An isoleucine sits in a loop of our target, the beta-lactamase-inhibitor-like PepSY-like domain-containing protein from Brumimicrobium, with two glutamates right after it. Any binder here meets a greasy side chain and negative charge side by side.

Target sequence: MKQITTCALLLFTFFISIQLNAQSPPVDQLVKEFLGDQKYQSSLSDNPGLIEYLKIKSTEGYKIDTVAIEKFNQLPILPQTLYMKNEITPSEFAAAAKTDDFNFLQYSFPAIEEGVFRLDASDNTIIVIQSNEYINKQVRNR

Starting antibody Fv: VH: EVQLLESGGGLVQPGGSLRLSCAASGFTISKYVMSWVRQAPGKGLEWVSAISSSGGNTYYADSVKGRFTISRDNSKNTLYLQMNSLRAEDTAVYYCAKYSEYHNGMDFWGQGTLVTVSS VL: DIQMTQSPSSLSASVGDRVTITCRASQSIIKDLNWYQQKPGKAPKLLIYAAEILESGVPSRFSGSGSGTDFTLTISSLQPEDFATYYCQQVNTTPFTFGQGTKVEIK

In silico complex, binder last:
Amino acid sequence: MKQITTCALLLFTFFISIQLNAQSPPVDQLVKEFLGDQKYQSSLSDNPGLIEYLKIKSTEGYKIDTVAIEKFNQLPILPQTLYMKNEITPSEFAAAAKTDDFNFLQYSFPAIEEGVFRLDASDNTIIVIQSNEYINKQVRNR
Amino acid sequence: EVQLLESGGGLVQPGGSLRLSCAASGFTISKYVMSWVRQAPGKGLEWVSAISSSGGNTYYADSVKGRFTISRDNSKNTLYLQMNSLRAEDTAVYYCAKYSEYHNGMDFWGQGTLVTVSS
Amino acid sequence: DIQMTQSPSSLSASVGDRVTITCRASQSIIKDLNWYQQKPGKAPKLLIYAAEILESGVPSRFSGSGSGTDFTLTISSLQPEDFATYYCQQVNTTPFTFGQGTKVEIK
């Protein structure tokens, strides 16, 4: 009786620990939100290369950083046209891009407008937009 | 009225050079990615080159790398294609095209200029 | 380079037919696919961008679908003005390659 109860508690604790460790939005959820549930599920078996590409693009397609004001002032402003189709203001985009749940896949950045840009002048935040060639290399290097 | 007008095409011998121009009116090209696309007689479309809105990034098809140079002069509202070491297979109608402000579609095209490379 | 393969190379159809054209990329391009229409002696016209979004002024009988490597252009009820050549283009990675084209002819 005592031994059976202890095993059940350990299995229950292990199950809770697994669920708690997955509380941050996993990269898989960002890809799922972009593709939609049906396309995501079918792609897991039919096109795993697409899933892997999107996972890497969602995490390595951009970078948020802060720099000294002197370097910030040397950089171009991010063209609003790169994300304006999403009906988002520059301040709303800057705020969204700084969050842990920012889904870069939801924004249509032109393939050759990669670079390093000013994002938010209030705190010297920059955004690095990686080329699709860079992303493709990251996919191949895994 | 938005207009793209290509010029500078003509007959040239193999190994020769041409410079194509694409004059824009009714909009300012400095906001847009621009491309050259060509079409050989009776054939499909071939993407040739693109240049970023700032001019900082340029890209080329493998068939033209090292021979063609895309450039822009935003003060003249004009796109250029310098074509060197021309070959018979470069014979085509050359279109210039504007990418959208919001997406990667080429939403406006010129009427094209014919380049003929023949001995 | 990413190769784009269209199918079929040509088709014959009647006014009112449902027409489907497919485009396959040699590697994933996500949704970075455009469709163009070209009539003889004219420049191409953008129909669809981002695989599925209609360009302004394009009739609603045109639709696009797909993501990853497999894409479809559909004309739900073919009209006389739709007899043309159709091209897909990937815009994920330079060079921004076109498919070879699909000629839609009157039956």

Binder residues are marked HC for the heavy chain or LC for the light chain, and unmarked residues belong to the target. Numbering runs sequentially along each chain, with no antibody scheme. All structures and binding outcomes here are computational estimates, and none has been measured.

At the start, that isoleucine, I112, is surrounded by HC V33, HC S52, HC Y59 and LC F96. HC S53 hydrogen-bonds to E113, HC Y59 to E114, and HC N57 to the loop's backbone. The light chain also reaches helical residues, including Y53, N132, E133 and N136.

Q: Can the HC S53A variant out-bind the starting design in the prediction?

A: No, it falls short. The serine, in CDR-H2, hydrogen-bonds to E113, and alanine lacks the hydroxyl to do so. That is a plausible cause, though the variant cannot be placed reliably on the target. The serine stays.

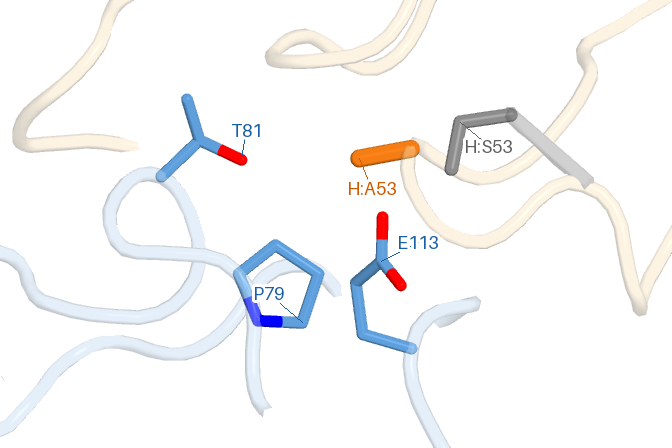
HC S53A near P79, T81 and E113, with the old side chain in gray, the new one in orange and target residues in blue. Only one of the repeated predictions is pictured each time, with dashes for its possible hydrogen bonds; the description keeps to bonds found in a majority of the models.

Q: A quick check on HC S52R: predicted gain, loss or wash?

A: Loss. This small CDR-H2 serine rests against I112. The arginine variant has no dependable modelled position, but a long, charged side chain may simply crowd the isoleucine. We keep the starting design.

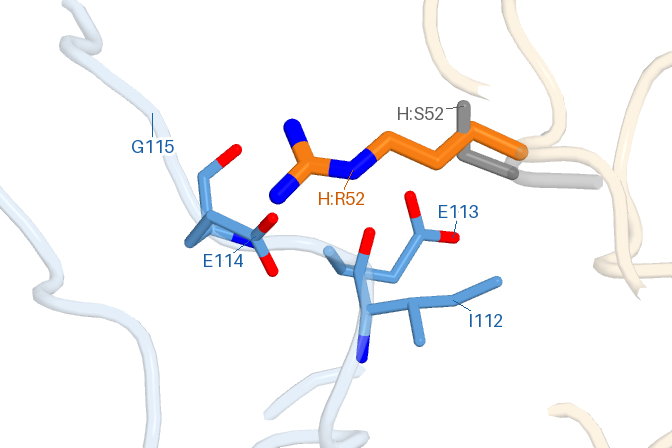
HC S52R overlaid on the earlier pose, beside I112, E113 and E114.

Q: How would you characterise the effect of HC N104D with LC K31Y?

A: Very favourable: predicted binding improves greatly. In CDR-H3, the aspartate keeps the asparagine's contact with P110 and adds a hydrogen bond to the A111 backbone. In CDR-L1, the lysine has no stable partner, whereas the tyrosine lies against L50. Carboxylates accept hydrogen bonds well and aromatic rings suit leucine, so either substitution could contribute.

The binder also shifts. HC V33 reaches P110 and HC S53 adds a backbone hydrogen bond to E113, while HC E101 leaves T81 and LC I30 leaves F34 and L54. Both substitutions carry forward.

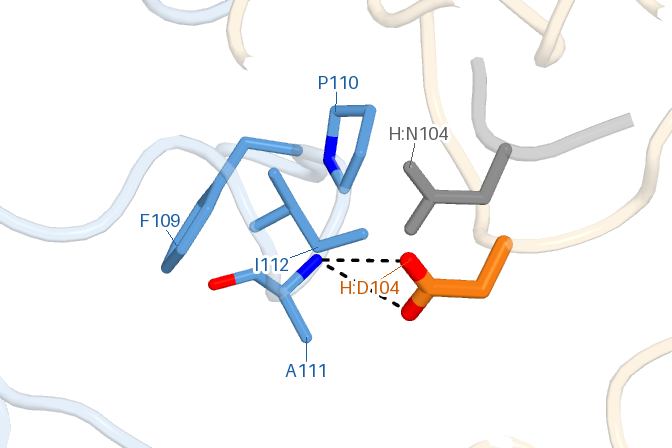
HC N104D with F109, P110, A111 and I112.

Q: What is the predicted binding outcome of HC Y59L with HC D104P?

A: A large reduction, with no trustworthy pose to inspect. In the best design so far, HC Y59 in CDR-H2 touches I112 and hydrogen-bonds to E114, while HC D104 touches P110 and bonds to the A111 backbone. Neither new side chain can form such bonds, and proline may also distort CDR-H3. Both are dropped.

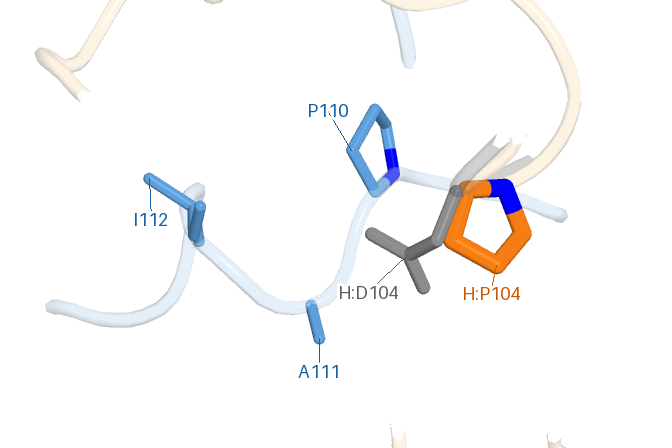
HC D104P overlaid on the earlier pose, beside P110, A111 and I112.

Q: Is HC N57A expected to weaken binding?

A: Yes, it is. The CDR-H2 asparagine hydrogen-bonds to the backbone of I112 and E114, whereas alanine makes no lasting contact. The amide probably helps hold the target loop in place, and we retain it.

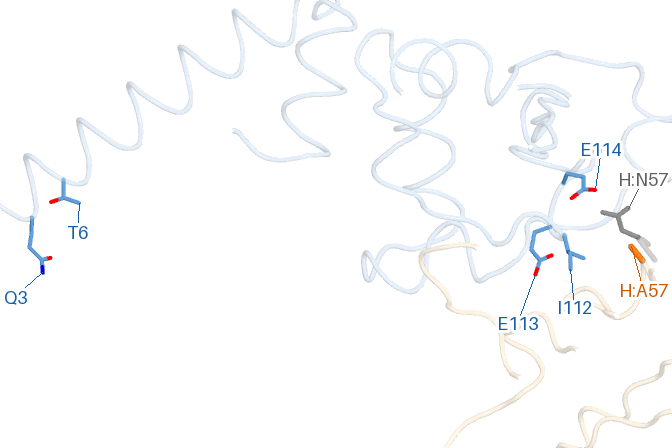
HC N57A near I112, E113 and E114.

Q: Can HC Y99H with LC Y31K out-bind the best design so far in the model?

A: No, it falls far short. HC Y99, in CDR-H3, has no consistent target contact at this stage, while LC Y31 leans on L50. Restoring lysine may forfeit that packing, but the variant's placement is uncertain, and the histidine could do harm of its own. Neither is kept.

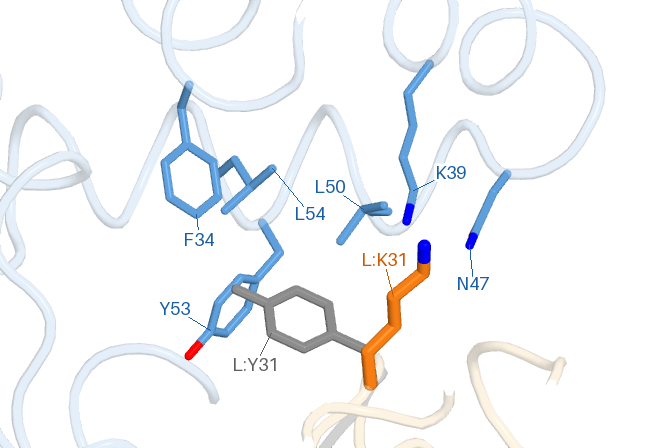
LC Y31K overlaid on the earlier pose, near F34, L50, Y53 and L54.

Q: Now take LC Y31K with LC E52S: computed gain, loss or wash?

A: A heavy loss, and no clear binding arrangement emerges. Along with the ring on L50, this removes the CDR-L2 glutamate that forms a salt bridge with K39. Both substitutions make the binder more positive near that target lysine, which may be unwelcome. The pair is set aside.

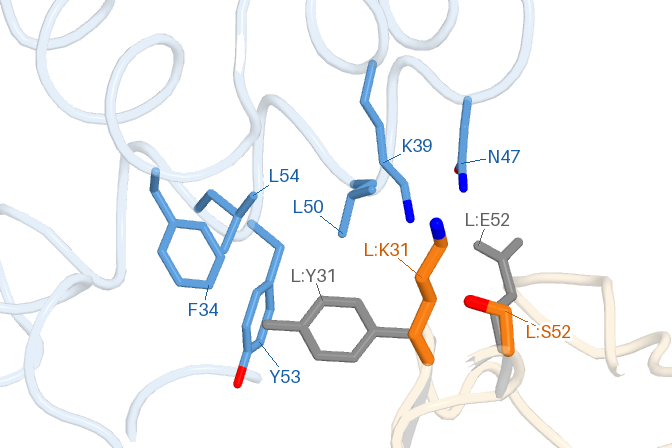
LC Y31K and LC E52S overlaid on the earlier pose, near K39, N47, L50 and Y53.

Q: How would you describe the effect of HC S53T with HC N57Y?

A: Very unfavourable: predicted binding suffers badly. The original residues hydrogen-bond to E113 and to the backbone of I112 and E114. Threonine keeps a hydroxyl but adds a methyl, and tyrosine replaces a compact amide with a large ring. Crowding is a reasonable guess, without a reliable structure to test it against. Neither goes forward.

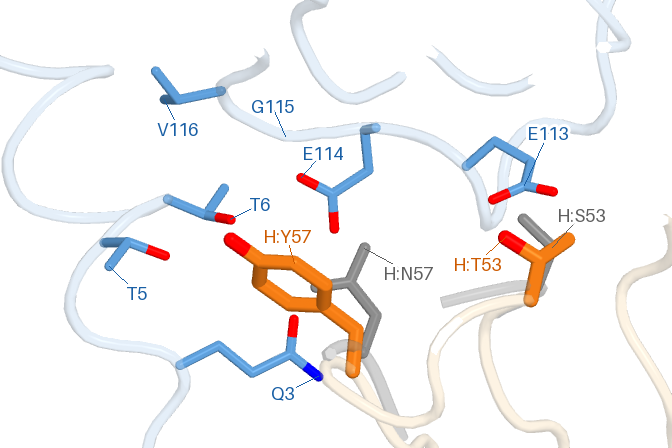
HC S53T and HC N57Y overlaid on the earlier pose, near E113, E114, G115 and V116.

Q: What happens to modelled binding with HC S53Y and HC Y102V?

A: It drops steeply. The new tyrosine touches P79, L82 and E113 and keeps the backbone hydrogen bond to E113, but the serine's side-chain bond is gone. In CDR-H3, valine only grazes K85 and S108, where the old ring lies against K85.

LC T93 gains contact with E133, yet HC N57 and HC Y59 both lose their bonds to E114. The added packing seems a poor trade for that polar network, and we discard the pair.

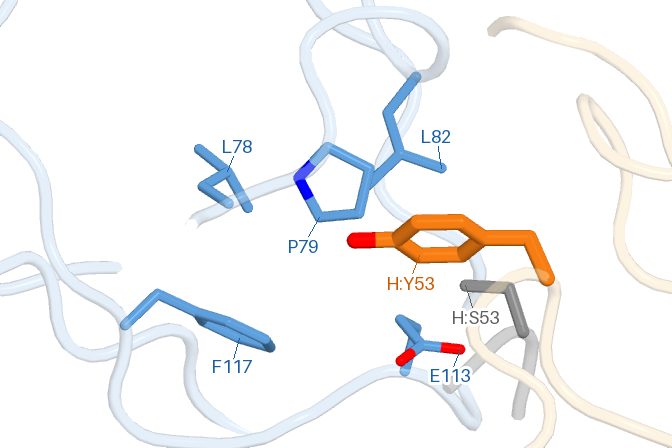
HC S53Y among L78, P79, L82, E113 and F117.

Q: Does HC S53P with LC Y31N weaken predicted binding?

A: Yes, severely. HC S53 bonds to E113 through both side chain and backbone, and proline offers neither a hydroxyl nor a backbone NH. Asparagine, meanwhile, lacks the ring that LC Y31 lays on L50. Either loss could matter, though the variant's position is too uncertain to tell. We keep neither.

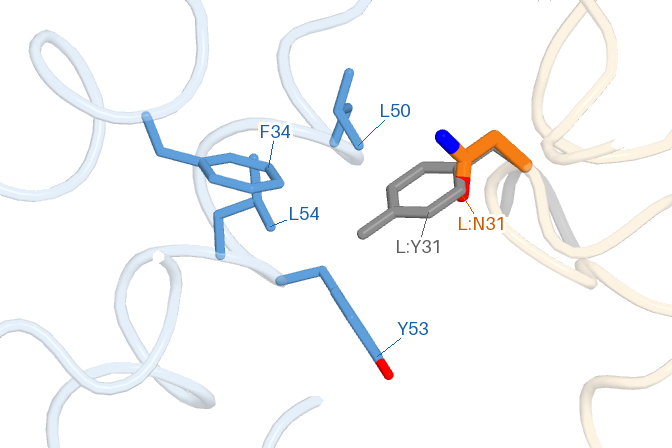
LC Y31N overlaid on the earlier pose, near F34, L50, Y53 and L54.

Q: Can HC S52N with HC Y102F be expected to out-bind the best design so far?

A: No, it falls far short. Asparagine merely brushes I112 and E113, whereas serine sits against I112. Phenylalanine preserves the tyrosine's contact with K85. A poorer fit at I112 is possible, but these modest contact changes do not explain so large a drop. Neither substitution stays.

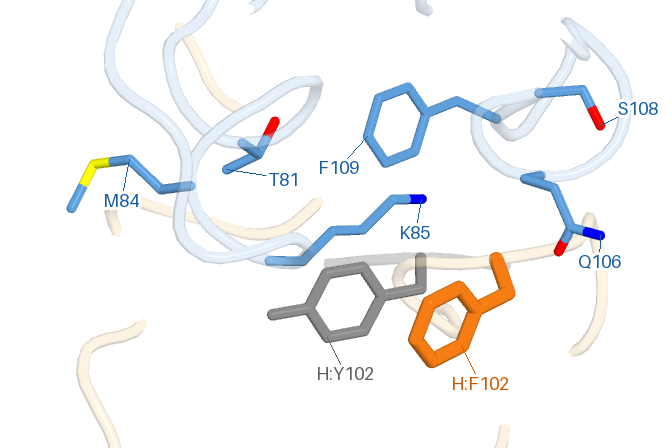
HC Y102F near M84, K85, Q106 and S108.

Q: Try HC Y102T with LC T93S: predicted gain, loss or wash?

A: Gain. HC T102 gives up the tyrosine's contact with K85 and instead hydrogen-bonds to S108 through its own backbone. In CDR-L3, the serine rests on E133, whereas LC T93 has no regular partner in the best design so far.

Elsewhere, HC Y99 meets P110, and LC E52 gains a backbone hydrogen bond to K39 and contact with N47. Smaller side chains may let the binder settle closer, though we cannot say which substitution is responsible. Both carry forward.

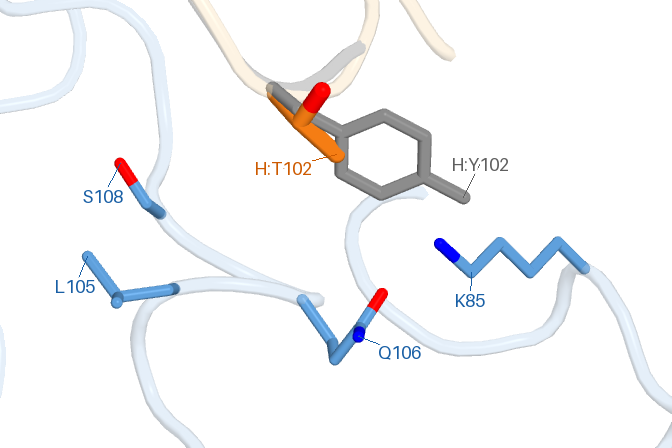
HC Y102T near K85, Q106 and S108, with the old binder overlaid on the new pose.

Q: How would you characterise the effect of HC I51L with HC D104A?

A: Very unfavourable: computed binding falls sharply. In CDR-H2, isoleucine and leucine alike only skim I112. HC D104 by now touches P110 and hydrogen-bonds to both the A111 backbone and N132, and alanine keeps none of this.

LC F96 picks up A111, but HC S30 and HC K31 let go of T81, and HC A50 leaves I112. The missing carboxylate is the likelier cause, although the leucine cannot be ruled out. Both are dropped.

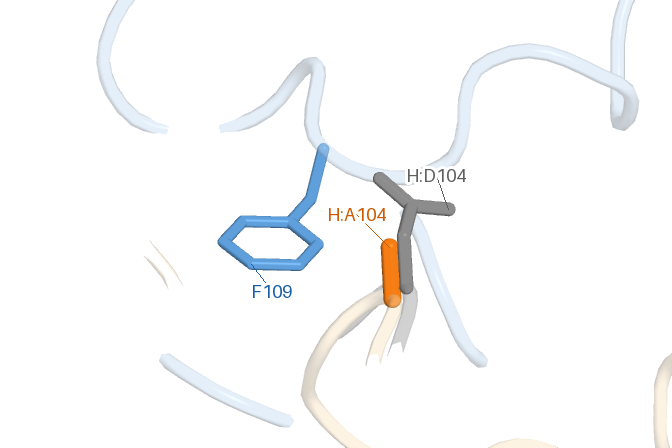
HC D104A near F109, with the old binder overlaid on the new pose.

Q: What is the predicted binding outcome of HC V33A?

A: An improvement. The CDR-H1 valine touches P110, I112 and E113, while alanine touches only I112. HC D104 loses its contact with P110, but HC Y99 now reaches I112. Trimming the valine may make room for a better fit around the isoleucine. We keep the alanine.

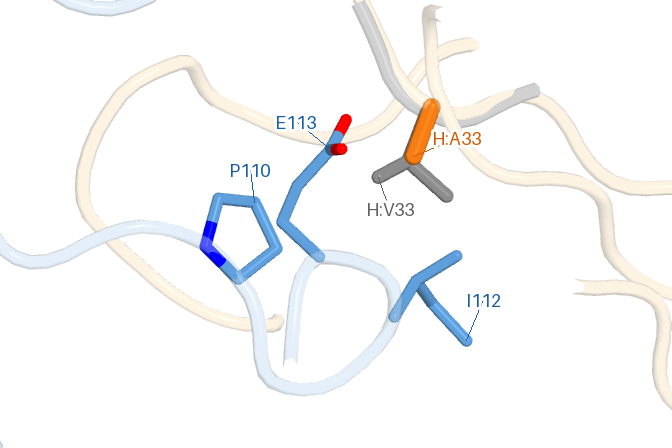
HC V33A beside P110, I112 and E113.

That variant is the best overall, carrying HC V33A, HC Y102T, HC N104D, LC K31Y and LC T93S. It is predicted to bind far better than the start, with a confidently modelled interface.

Final antibody Fv: VH: EVQLLESGGGLVQPGGSLRLSCAASGFTISKYAMSWVRQAPGKGLEWVSAISSSGGNTYYADSVKGRFTISRDNSKNTLYLQMNSLRAEDTAVYYCAKYSETHDGMDFWGQGTLVTVSS VL: DIQMTQSPSSLSASVGDRVTITCRASQSIIYDLNWYQQKPGKAPKLLIYAAEILESGVPSRFSGSGSGTDFTLTISSLQPEDFATYYCQQVNSTPFTFGQGTKVEIK

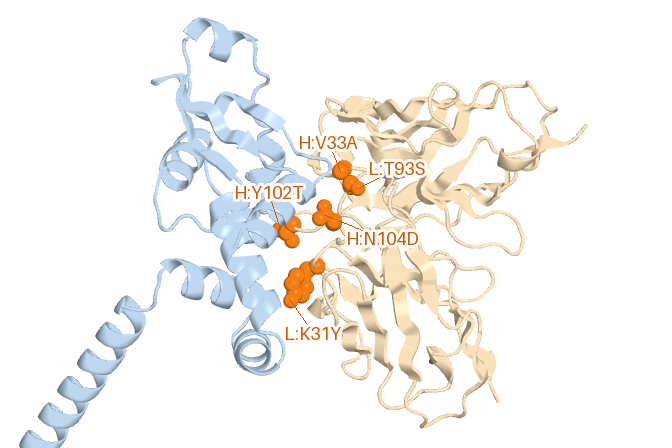
The final complex, with the target in pale blue, the binder in pale orange and side chains that differ from the start as orange spheres.

So what does this target want from a binder? The predictions favour a close fit around I112, with small residues at HC A33, HC A50 and HC S52 and rings at HC Y59, HC Y99 and LC F96. They also favour hydrogen bonds along the same loop: HC S53 to E113, HC Y59 to E114, HC N57 to the backbone, and HC D104 bridging the A111 backbone and helical N132.

On the helices, the favoured design sets an aromatic LC Y31 against G49, L50 and Y53, with acidic LC D32 bonding to Y53 and N136 and LC E52 beside K39 and N47. The smaller HC T102 and LC S93 are favoured as a pair.

The predictions argue against enlarging HC S52 or replacing HC S53 or HC N57. Every variant that gives up HC D104 or LC Y31 also does far worse, though always alongside another substitution. Around this loop, extra bulk that costs a hydrogen bond appears to be a trade to avoid.